Student: The target is the competence protein ComEA from Gammaproteobacteria, with the sequence MIRTICLAALLTLGGMTAANDVASEPTVNINQADAATLAEALHGVGLARAEAIVRYREANGGFMTPEELANVSGIGLATVDRNQARIRVSDEE

The starting nanobody is QVQLQESGGGLVQAGGSLRLSCAASGSISSFEAVGWYRQAPGKQREFVAISNEERSRYAGSVKGRFTISRDNAKNTVYLQMNSLEPEDTAVYYCNVYRRRTSYWGQGTQVTVSA

Folding the sequences together gives this model.
Amino acid sequence: MIRTICLAALLTLGGMTAANDVASEPTVNINQADAATLAEALHGVGLARAEAIVRYREANGGFMTPEELANVSGIGLATVDRNQARIRVSDEE
Amino acid sequence: QVQLQESGGGLVQAGGSLRLSCAASGSISSFEAVGWYRQAPGKQREFVAISNEERSRYAGSVKGRFTISRDNAKNTVYLQMNSLEPEDTAVYYCNVYRRRTSYWGQGTQVTVSA
Repeated sequence: MIRTICLAALLTLGGMTAANDVASEPTVNINQADAATLAEALHGVGLARAEAIVRYREANGGFMTPEELANVSGIGLATVDRNQARIRVSDEE
Repeated sequence: QVQLQESGGGLVQAGGSLRLSCAASGSISSFEAVGWYRQAPGKQREFVAISNEERSRYAGSVKGRFTISRDNAKNTVYLQMNSLEPEDTAVYYCNVYRRRTSYWGQGTQVTVSA
């Protein structure tokens, strides 16, 4: 009788090479982030304008939409459009 | 998908009033915010007014003269414009926001003559 012993080495490590097609673009919550974080995250927004964003939300109780950033001095809708994928107004998943 | 249609624009003399309407497909009570923007000739589109269920905000140049409101039964957003000035001449755009998406209307022309 010939007993064939098949030694199967199971690699329990799944492939970690998931395609990067769902790599998240960094986003920022404009109702919570501090001025330094806003200036780093928002293209075309320097520290002075980021501080204006913080002052606006503190005076007004938060932004209702990303487009409301255009009511902040020195920020227009073109800047909002440029950052469209980066802006959140809430922390949903 | 949301479709927006503005109406109520036209020609008015300075000091006059107009009420703009924005009819939305679907219930406006599902929108997190509604707003109005405008684009004057040769200028970029600018903020006019925004509202949610709790509060409203206005650009400084229109504060005290313009009022945003809504009628949920008619699925309509309004902009009441009083004490109109030639500087208010622009195409006015309705804007709504829901679930991270902004929707825009096609615009309605407002012309204020001296």

Tutor: All structures and outcomes here come from computed predictions of the interface, not from measurements.

Student: Numbering each chain sequentially, the first mutant is A33L/R55M/Y97Q. The nanobody's A33 and R55 rest on the target's M64, and Y97 on its T65, P66 and V89. What happens?

Tutor: The edits are predicted to destabilize the complex severely, and no reliable pose emerges. Crowding near M64 or losing the aromatic ring could be responsible, but the three edits cannot be separated. The starting design remains our template, the best so far.

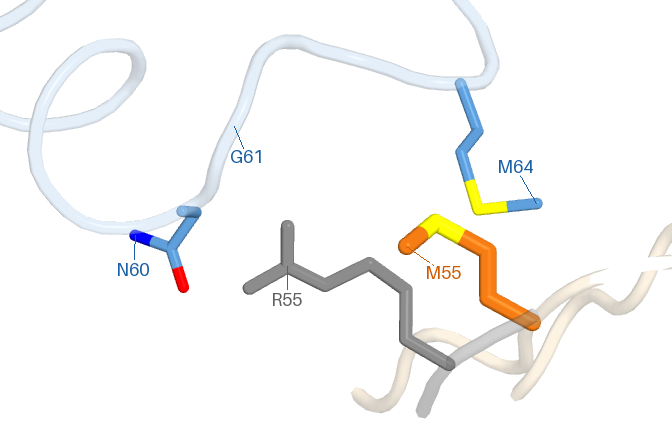
R55M beside the target's N60, G61 and M64, with the old side chain gray, the new one orange and target residues blue. Only one of the repeated predictions is pictured each time, with dashes for its possible hydrogen bonds; only those that persist from model to model count as bonds in the text.

Student: What about N52E/R100E? In CDR2, N52 lies against the target's M64, while R100 in CDR3 grazes its R88, E92 and E93.

Tutor: Computed binding goes down. E52 still meets M64, though the binder's A33 no longer does. E100 sits against the target's E93, so repulsion between like charges may contribute.

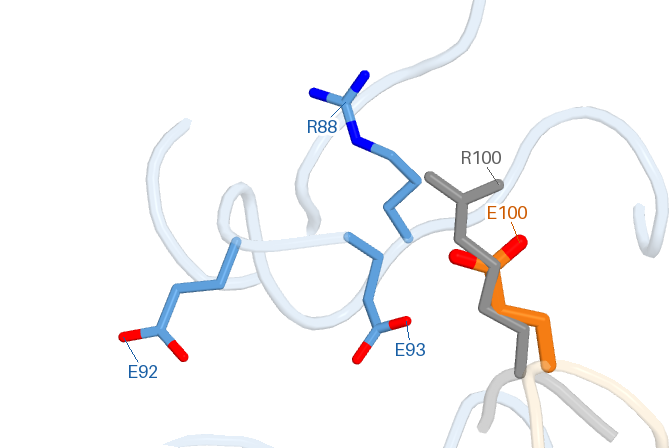
R100E with the target's R88, E92 and E93.

Student: R100H/S102K changes that same arginine and a CDR3 serine that hydrogen-bonds to the target's E67. How does it fare?

Tutor: The modelled interface deteriorates sharply, leaving no trustworthy pose. Lysine might seem a natural partner for glutamate, but it may be too long to replace serine's close hydrogen bond. R100H could also matter.

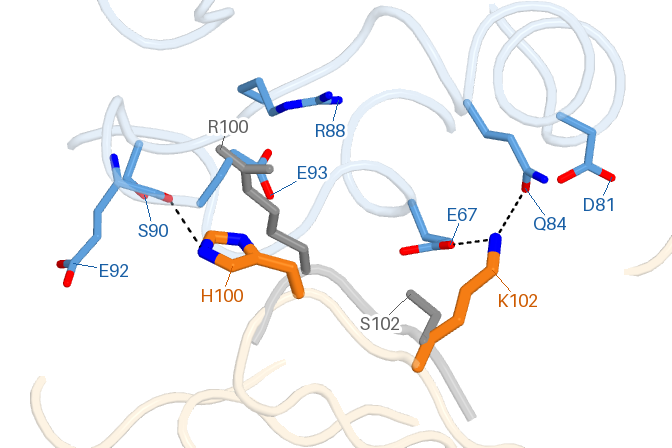
R100H/S102K near the target's E67, R88, E92 and E93.

Student: And I50N/Y58T in CDR2? I50 packs against the target's M64, T65 and E68, and Y58 just brushes its N71.

Tutor: This mutant is predicted to bind more weakly. N50 keeps M64 and hydrogen-bonds to E68 but loses T65, and T58 makes no lasting contact. The binder's Y37 also leaves the target's L77. New hydrogen bonds, including some from CDR3, apparently fail to repay the lost packing.

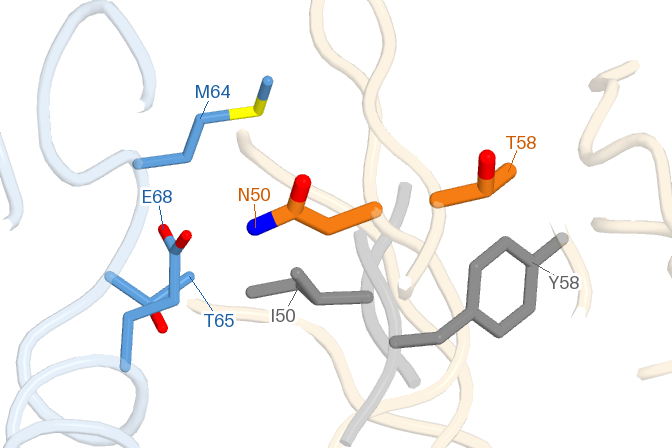
I50N/Y58T with the target's M64, T65 and E68.

Student: R57M/Y97S alters the tyrosine on the target's P66, plus a CDR2 arginine. R57 hydrogen-bonds to the target backbone at N60 and G62, touches M64 and forms a salt bridge with E68. What is the result?

Tutor: Computed binding falls steeply, and the nanobody has no dependable placement. Methionine cannot donate those hydrogen bonds, and serine covers much less surface than tyrosine, so both edits are plausible causes.

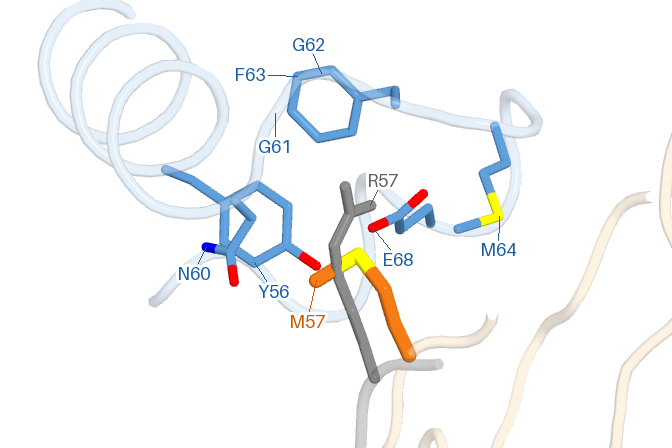
R57M near the target's N60, G62, M64 and E68.

Student: Suppose those same two residues, with the same contacts, become R57K/Y97P?

Tutor: That is predicted to destabilize the complex greatly, again without a credible pose. Lysine preserves the charge, whereas proline removes the aromatic ring and constrains the CDR3 backbone. I suspect the proline more, though this pair cannot settle it.

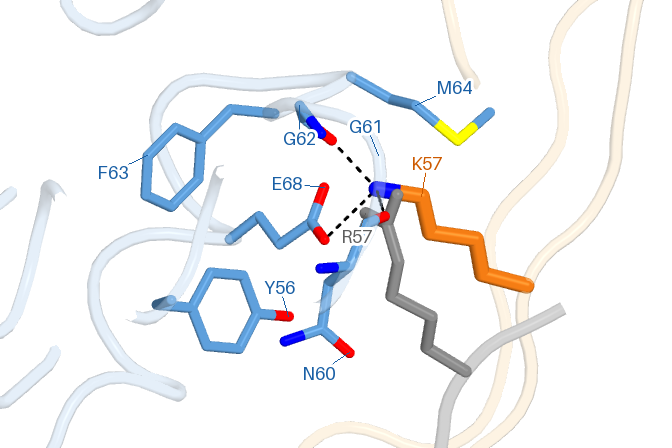
R57K near the target's N60, G62, M64 and E68.

Student: How about Y97L/R100K? Y97 covers the target's T65, P66 and V89, and R100 skims its R88, E92 and E93.

Tutor: The modelled interface deteriorates. L97 retains T65 and P66 but misses V89, K100 only grazes R88, and the binder's R57 loses its packing against E68. Leucine seems to supply just part of the surface that tyrosine offers.

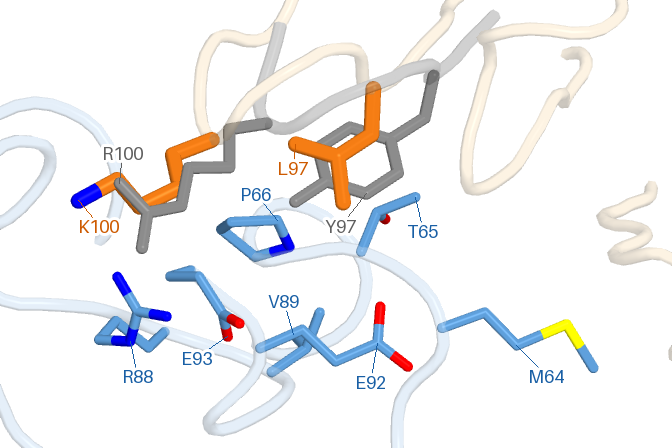
Y97L/R100K with the target's T65, P66, V89 and R88.

Student: Next is V34M/R55E. V34 in CDR1 has no steady contact with the target, and R55 leans on its M64. What changes?

Tutor: The mutant is predicted to bind more tightly and becomes the template. E55 still packs against M64, and M34 stays off the target, so the contacts don't explain the gain. Methionine might act within the nanobody's fold, but neither edit is isolated.

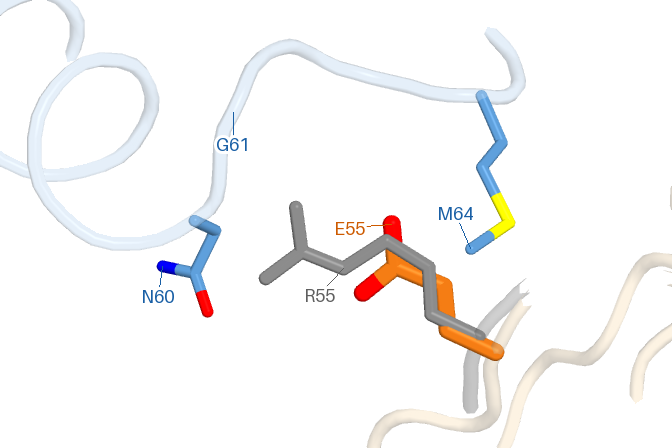
R55E beside the target's N60, G61 and M64.

Student: On that template, what does I28L/E55R/R100K do? I28 in CDR1 is away from the target, E55 touches its M64, and R100 now rests on its R88.

Tutor: Computed binding goes down, so the template stays. L28 makes no steady contact, and R55 keeps M64 while adding a hydrogen bond to the G61 backbone. K100 only brushes R88 and its neighbours, and that looser packing may outweigh the new bond.

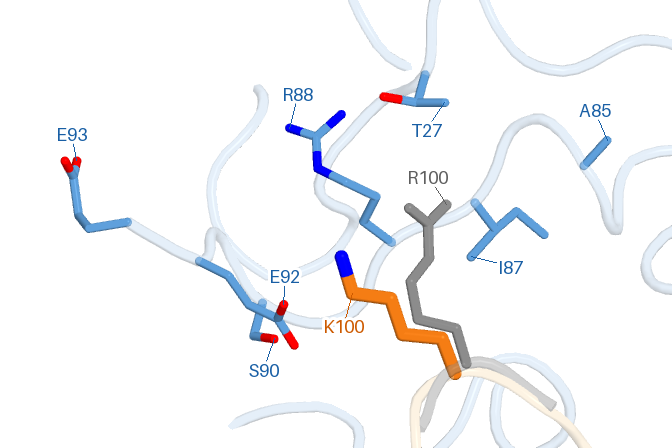
R100K near the target's R88, S90, E92 and E93.

Student: N52L/S102M replaces the asparagine on the target's M64 and the serine bonded to its E67. What do the predictions say?

Tutor: They show a large drop in binding and no convincing pose. Methionine cannot reproduce the hydroxyl's bond to E67, and it would put a greasy group beside a charge. Leucine's share of the loss is unknown.

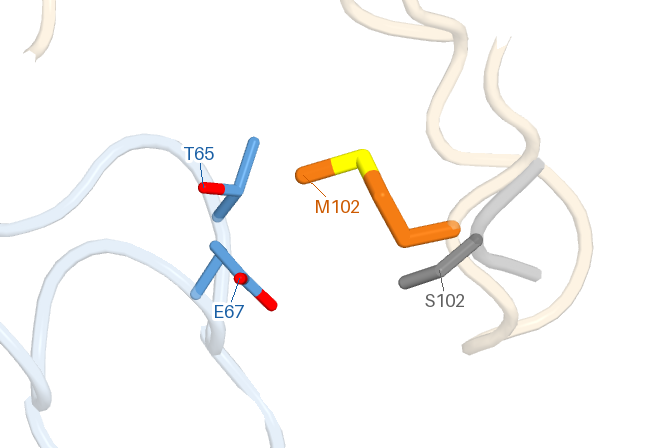
S102M with the target's T65 and E67.

Student: And A33L/R100K, where A33 touches the target's M64 and R100 its R88?

Tutor: Here the modelled interface deteriorates badly. L33 reaches both M64 and T65, and K100 hydrogen-bonds to the E92 backbone, but the binder's I50 loses T65. The larger leucine may be displacing a neighbour that already fits well.

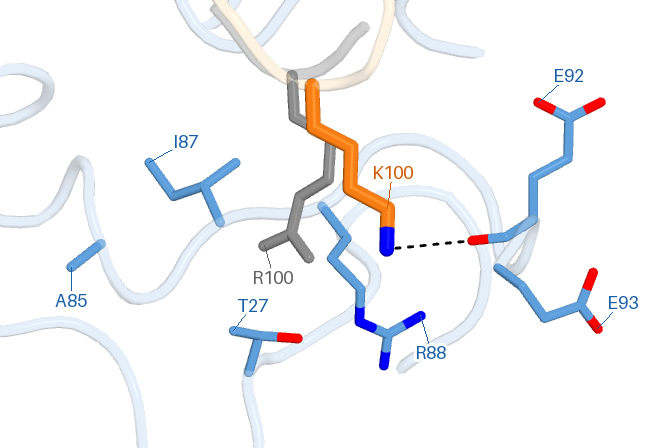
R100K near the target's R88, E92 and E93.

Student: Consider E55R/R57K. E55 sits on the target's M64, and R57 has its backbone bonds to N60 and G62 and its salt bridge with E68. Which way does it go?

Tutor: The pair is predicted to stabilize the complex, giving a new template. R55 packs against M64, while K57 keeps arginine's contacts and adds the G61 backbone. The framework's F47 also gains the target's E68. Lysine's compact tip may suit this loop's carbonyls, and its tolerance here points toward proline as the trouble in R57K/Y97P.

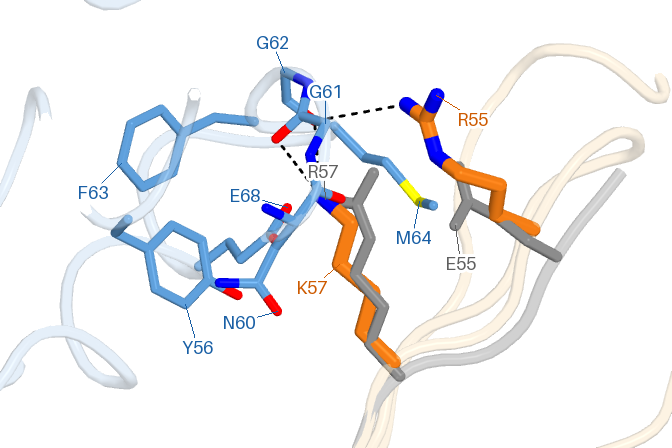
E55R/R57K with the target's N60, G61, G62, M64 and E68.

Student: What of Y97R/R100K? In this template Y97 lies on the target's T65 and P66, and R100 forms a salt bridge with its E93.

Tutor: Weaker binding is predicted. R97 keeps both packing partners and adds a salt bridge to E67 and a hydrogen bond to Q84, but K100 loses steady contact. The new polar links may not compensate for giving up the ring and the E93 bridge.

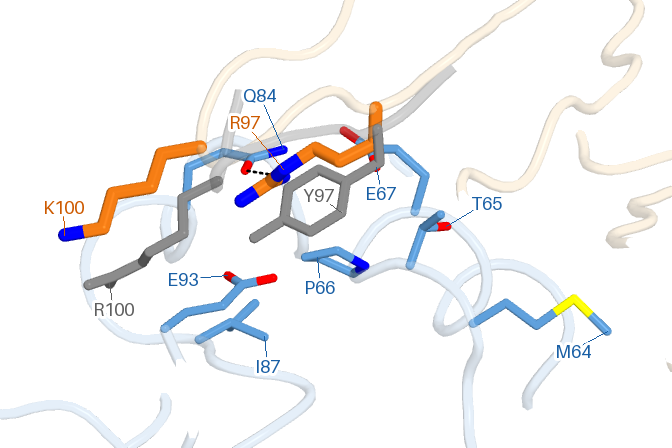
Y97R/R100K with the target's T65, P66, E67, Q84 and E93.

Student: In I28L/E53A/K57N, neither I28 nor CDR2's E53 steadily touches the target, while K57 bonds to its backbone from N60 to G62 and pairs with E68. How does that turn out?

Tutor: The modelled interface improves, and all three edits enter the template. L28 and A53 make no steady contact. N57 hydrogen-bonds to the N60 backbone and E68, the binder's R55 now bonds to the G61 backbone, and its Y58 backbone bonds to N71. The shorter asparagine may let its neighbours settle closer, and removing E53's charge could help near an acidic target.

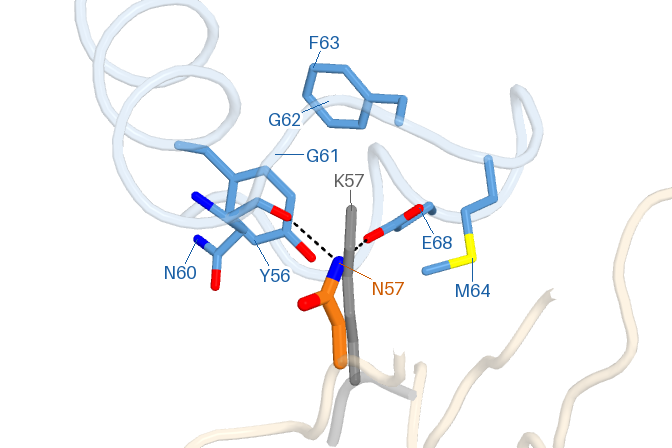
K57N with the target's N60, G61, G62 and E68.

Student: Then comes N52W/Y97N, with N52 against the target's M64 and Y97 against its T65 and P66. What follows?

Tutor: Computed binding plunges, and no pose is well supported. Tryptophan may be too bulky beside M64, and asparagine too small and polar to cover P66. We keep the template.

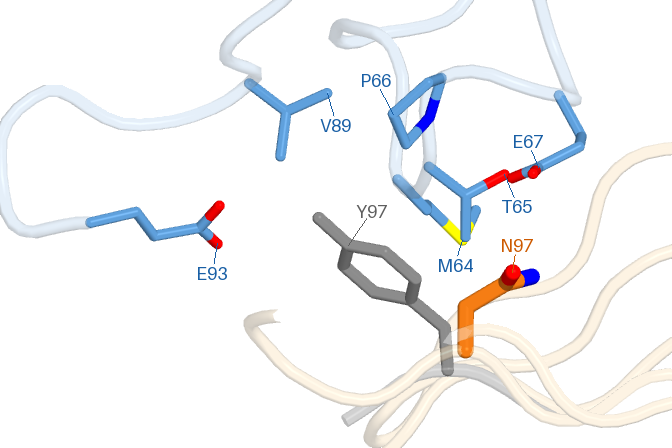
Y97N laid onto the template's pose, near the target's T65, P66 and V89.

Student: How does N57Q/S102G do? N57 bonds to the target's N60 backbone and E68, and S102 to its E67.

Tutor: It is predicted to bind far more weakly. Q57 still hydrogen-bonds to N60, but the backbone bond and the E68 bond are gone, and G102 has no steady contact. Losing the links to both glutamates is a likely reason.

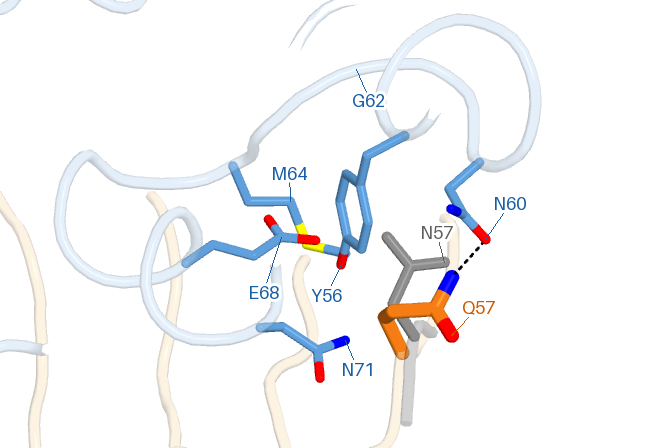
N57Q with the target's N60, G62 and E68.

Student: And R55A/Y97H? R55 now bonds to the target backbone at N60, G61 and G62 and packs against M64, while Y97 covers T65 and P66.

Tutor: These edits are predicted to destabilize the complex strongly. H97 keeps both partners, but A55 scarcely reaches M64, and the binder's N57 loses its bond to the N60 backbone. Arginine appears to anchor this template on the loop, although histidine's smaller ring may also cost something.

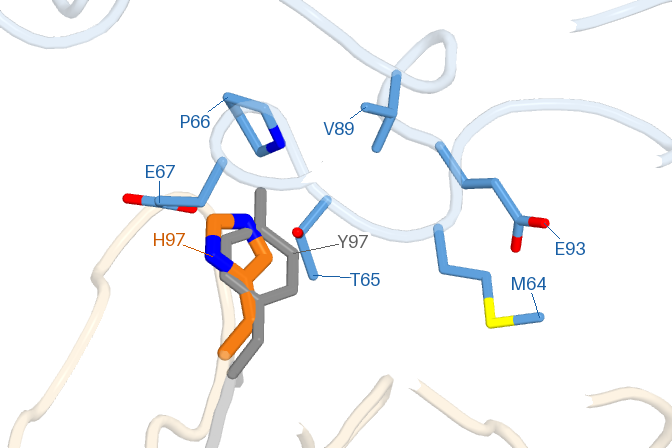
Y97H with the target's T65, P66 and V89.

Student: N52G/R55N changes that same arginine and the asparagine resting on the target's M64. What is the outcome?

Tutor: Computed binding declines. G52 hardly touches M64, and N55 packs there without arginine's backbone bonds. Once more the binder's N57 loses its bond to the N60 backbone, suggesting that R55 and N57 support each other.

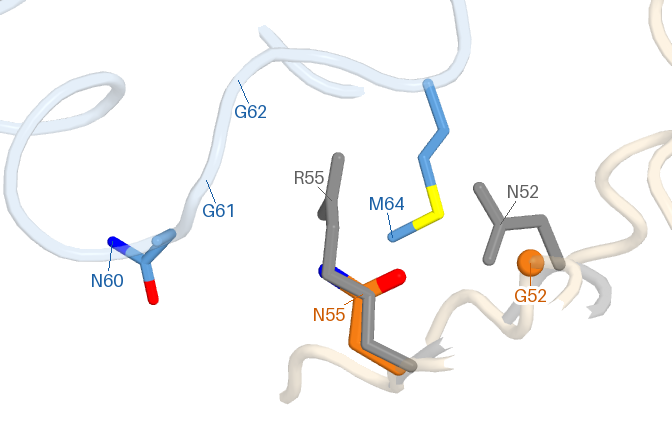
N52G/R55N with the target's N60, G61, G62 and M64.

Student: So which design is best overall?

Tutor: The template carrying I28L/V34M/E53A/R57N, with arginine restored at 55. It is predicted to bind much more tightly than the start, with a confidently modelled interface. Its sequence is QVQLQESGGGLVQAGGSLRLSCAASGSLSSFEAMGWYRQAPGKQREFVAISNAERSNYAGSVKGRFTISRDNAKNTVYLQMNSLEPEDTAVYYCNVYRRRTSYWGQGTQVTVSA

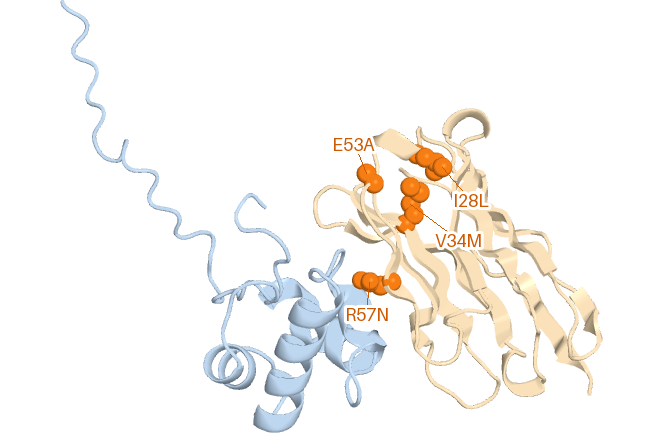
The final complex, with the target pale blue, the binder pale orange and side chains that differ from the start as orange spheres.

Student: What does this target want from a binder?

Tutor: The predictions favor hydrogen-bond donors facing the target's backbone from N60 to G62, supplied by the binder's R55 and N57, with N57 also reaching E68. Position 57 need not be charged. Around the target's M64 and T65, they favor hydrophobic I50 with modestly sized A33 and N52. They also favor Y97's ring over T65 and P66, and S102's small hydroxyl at E67. The framework's Y37, R45 and F47 complete the packing against the target's E67, A70, N71 and L77.

They disfavor extra bulk at 33 or 52, a negative charge near the target's E93, shortening R55 once it holds the loop, and trading packing for polar contacts. Every mutant replacing Y97, R100 or S102 has lower computed binding, but edits always come in groups, so each single-position preference remains an inference.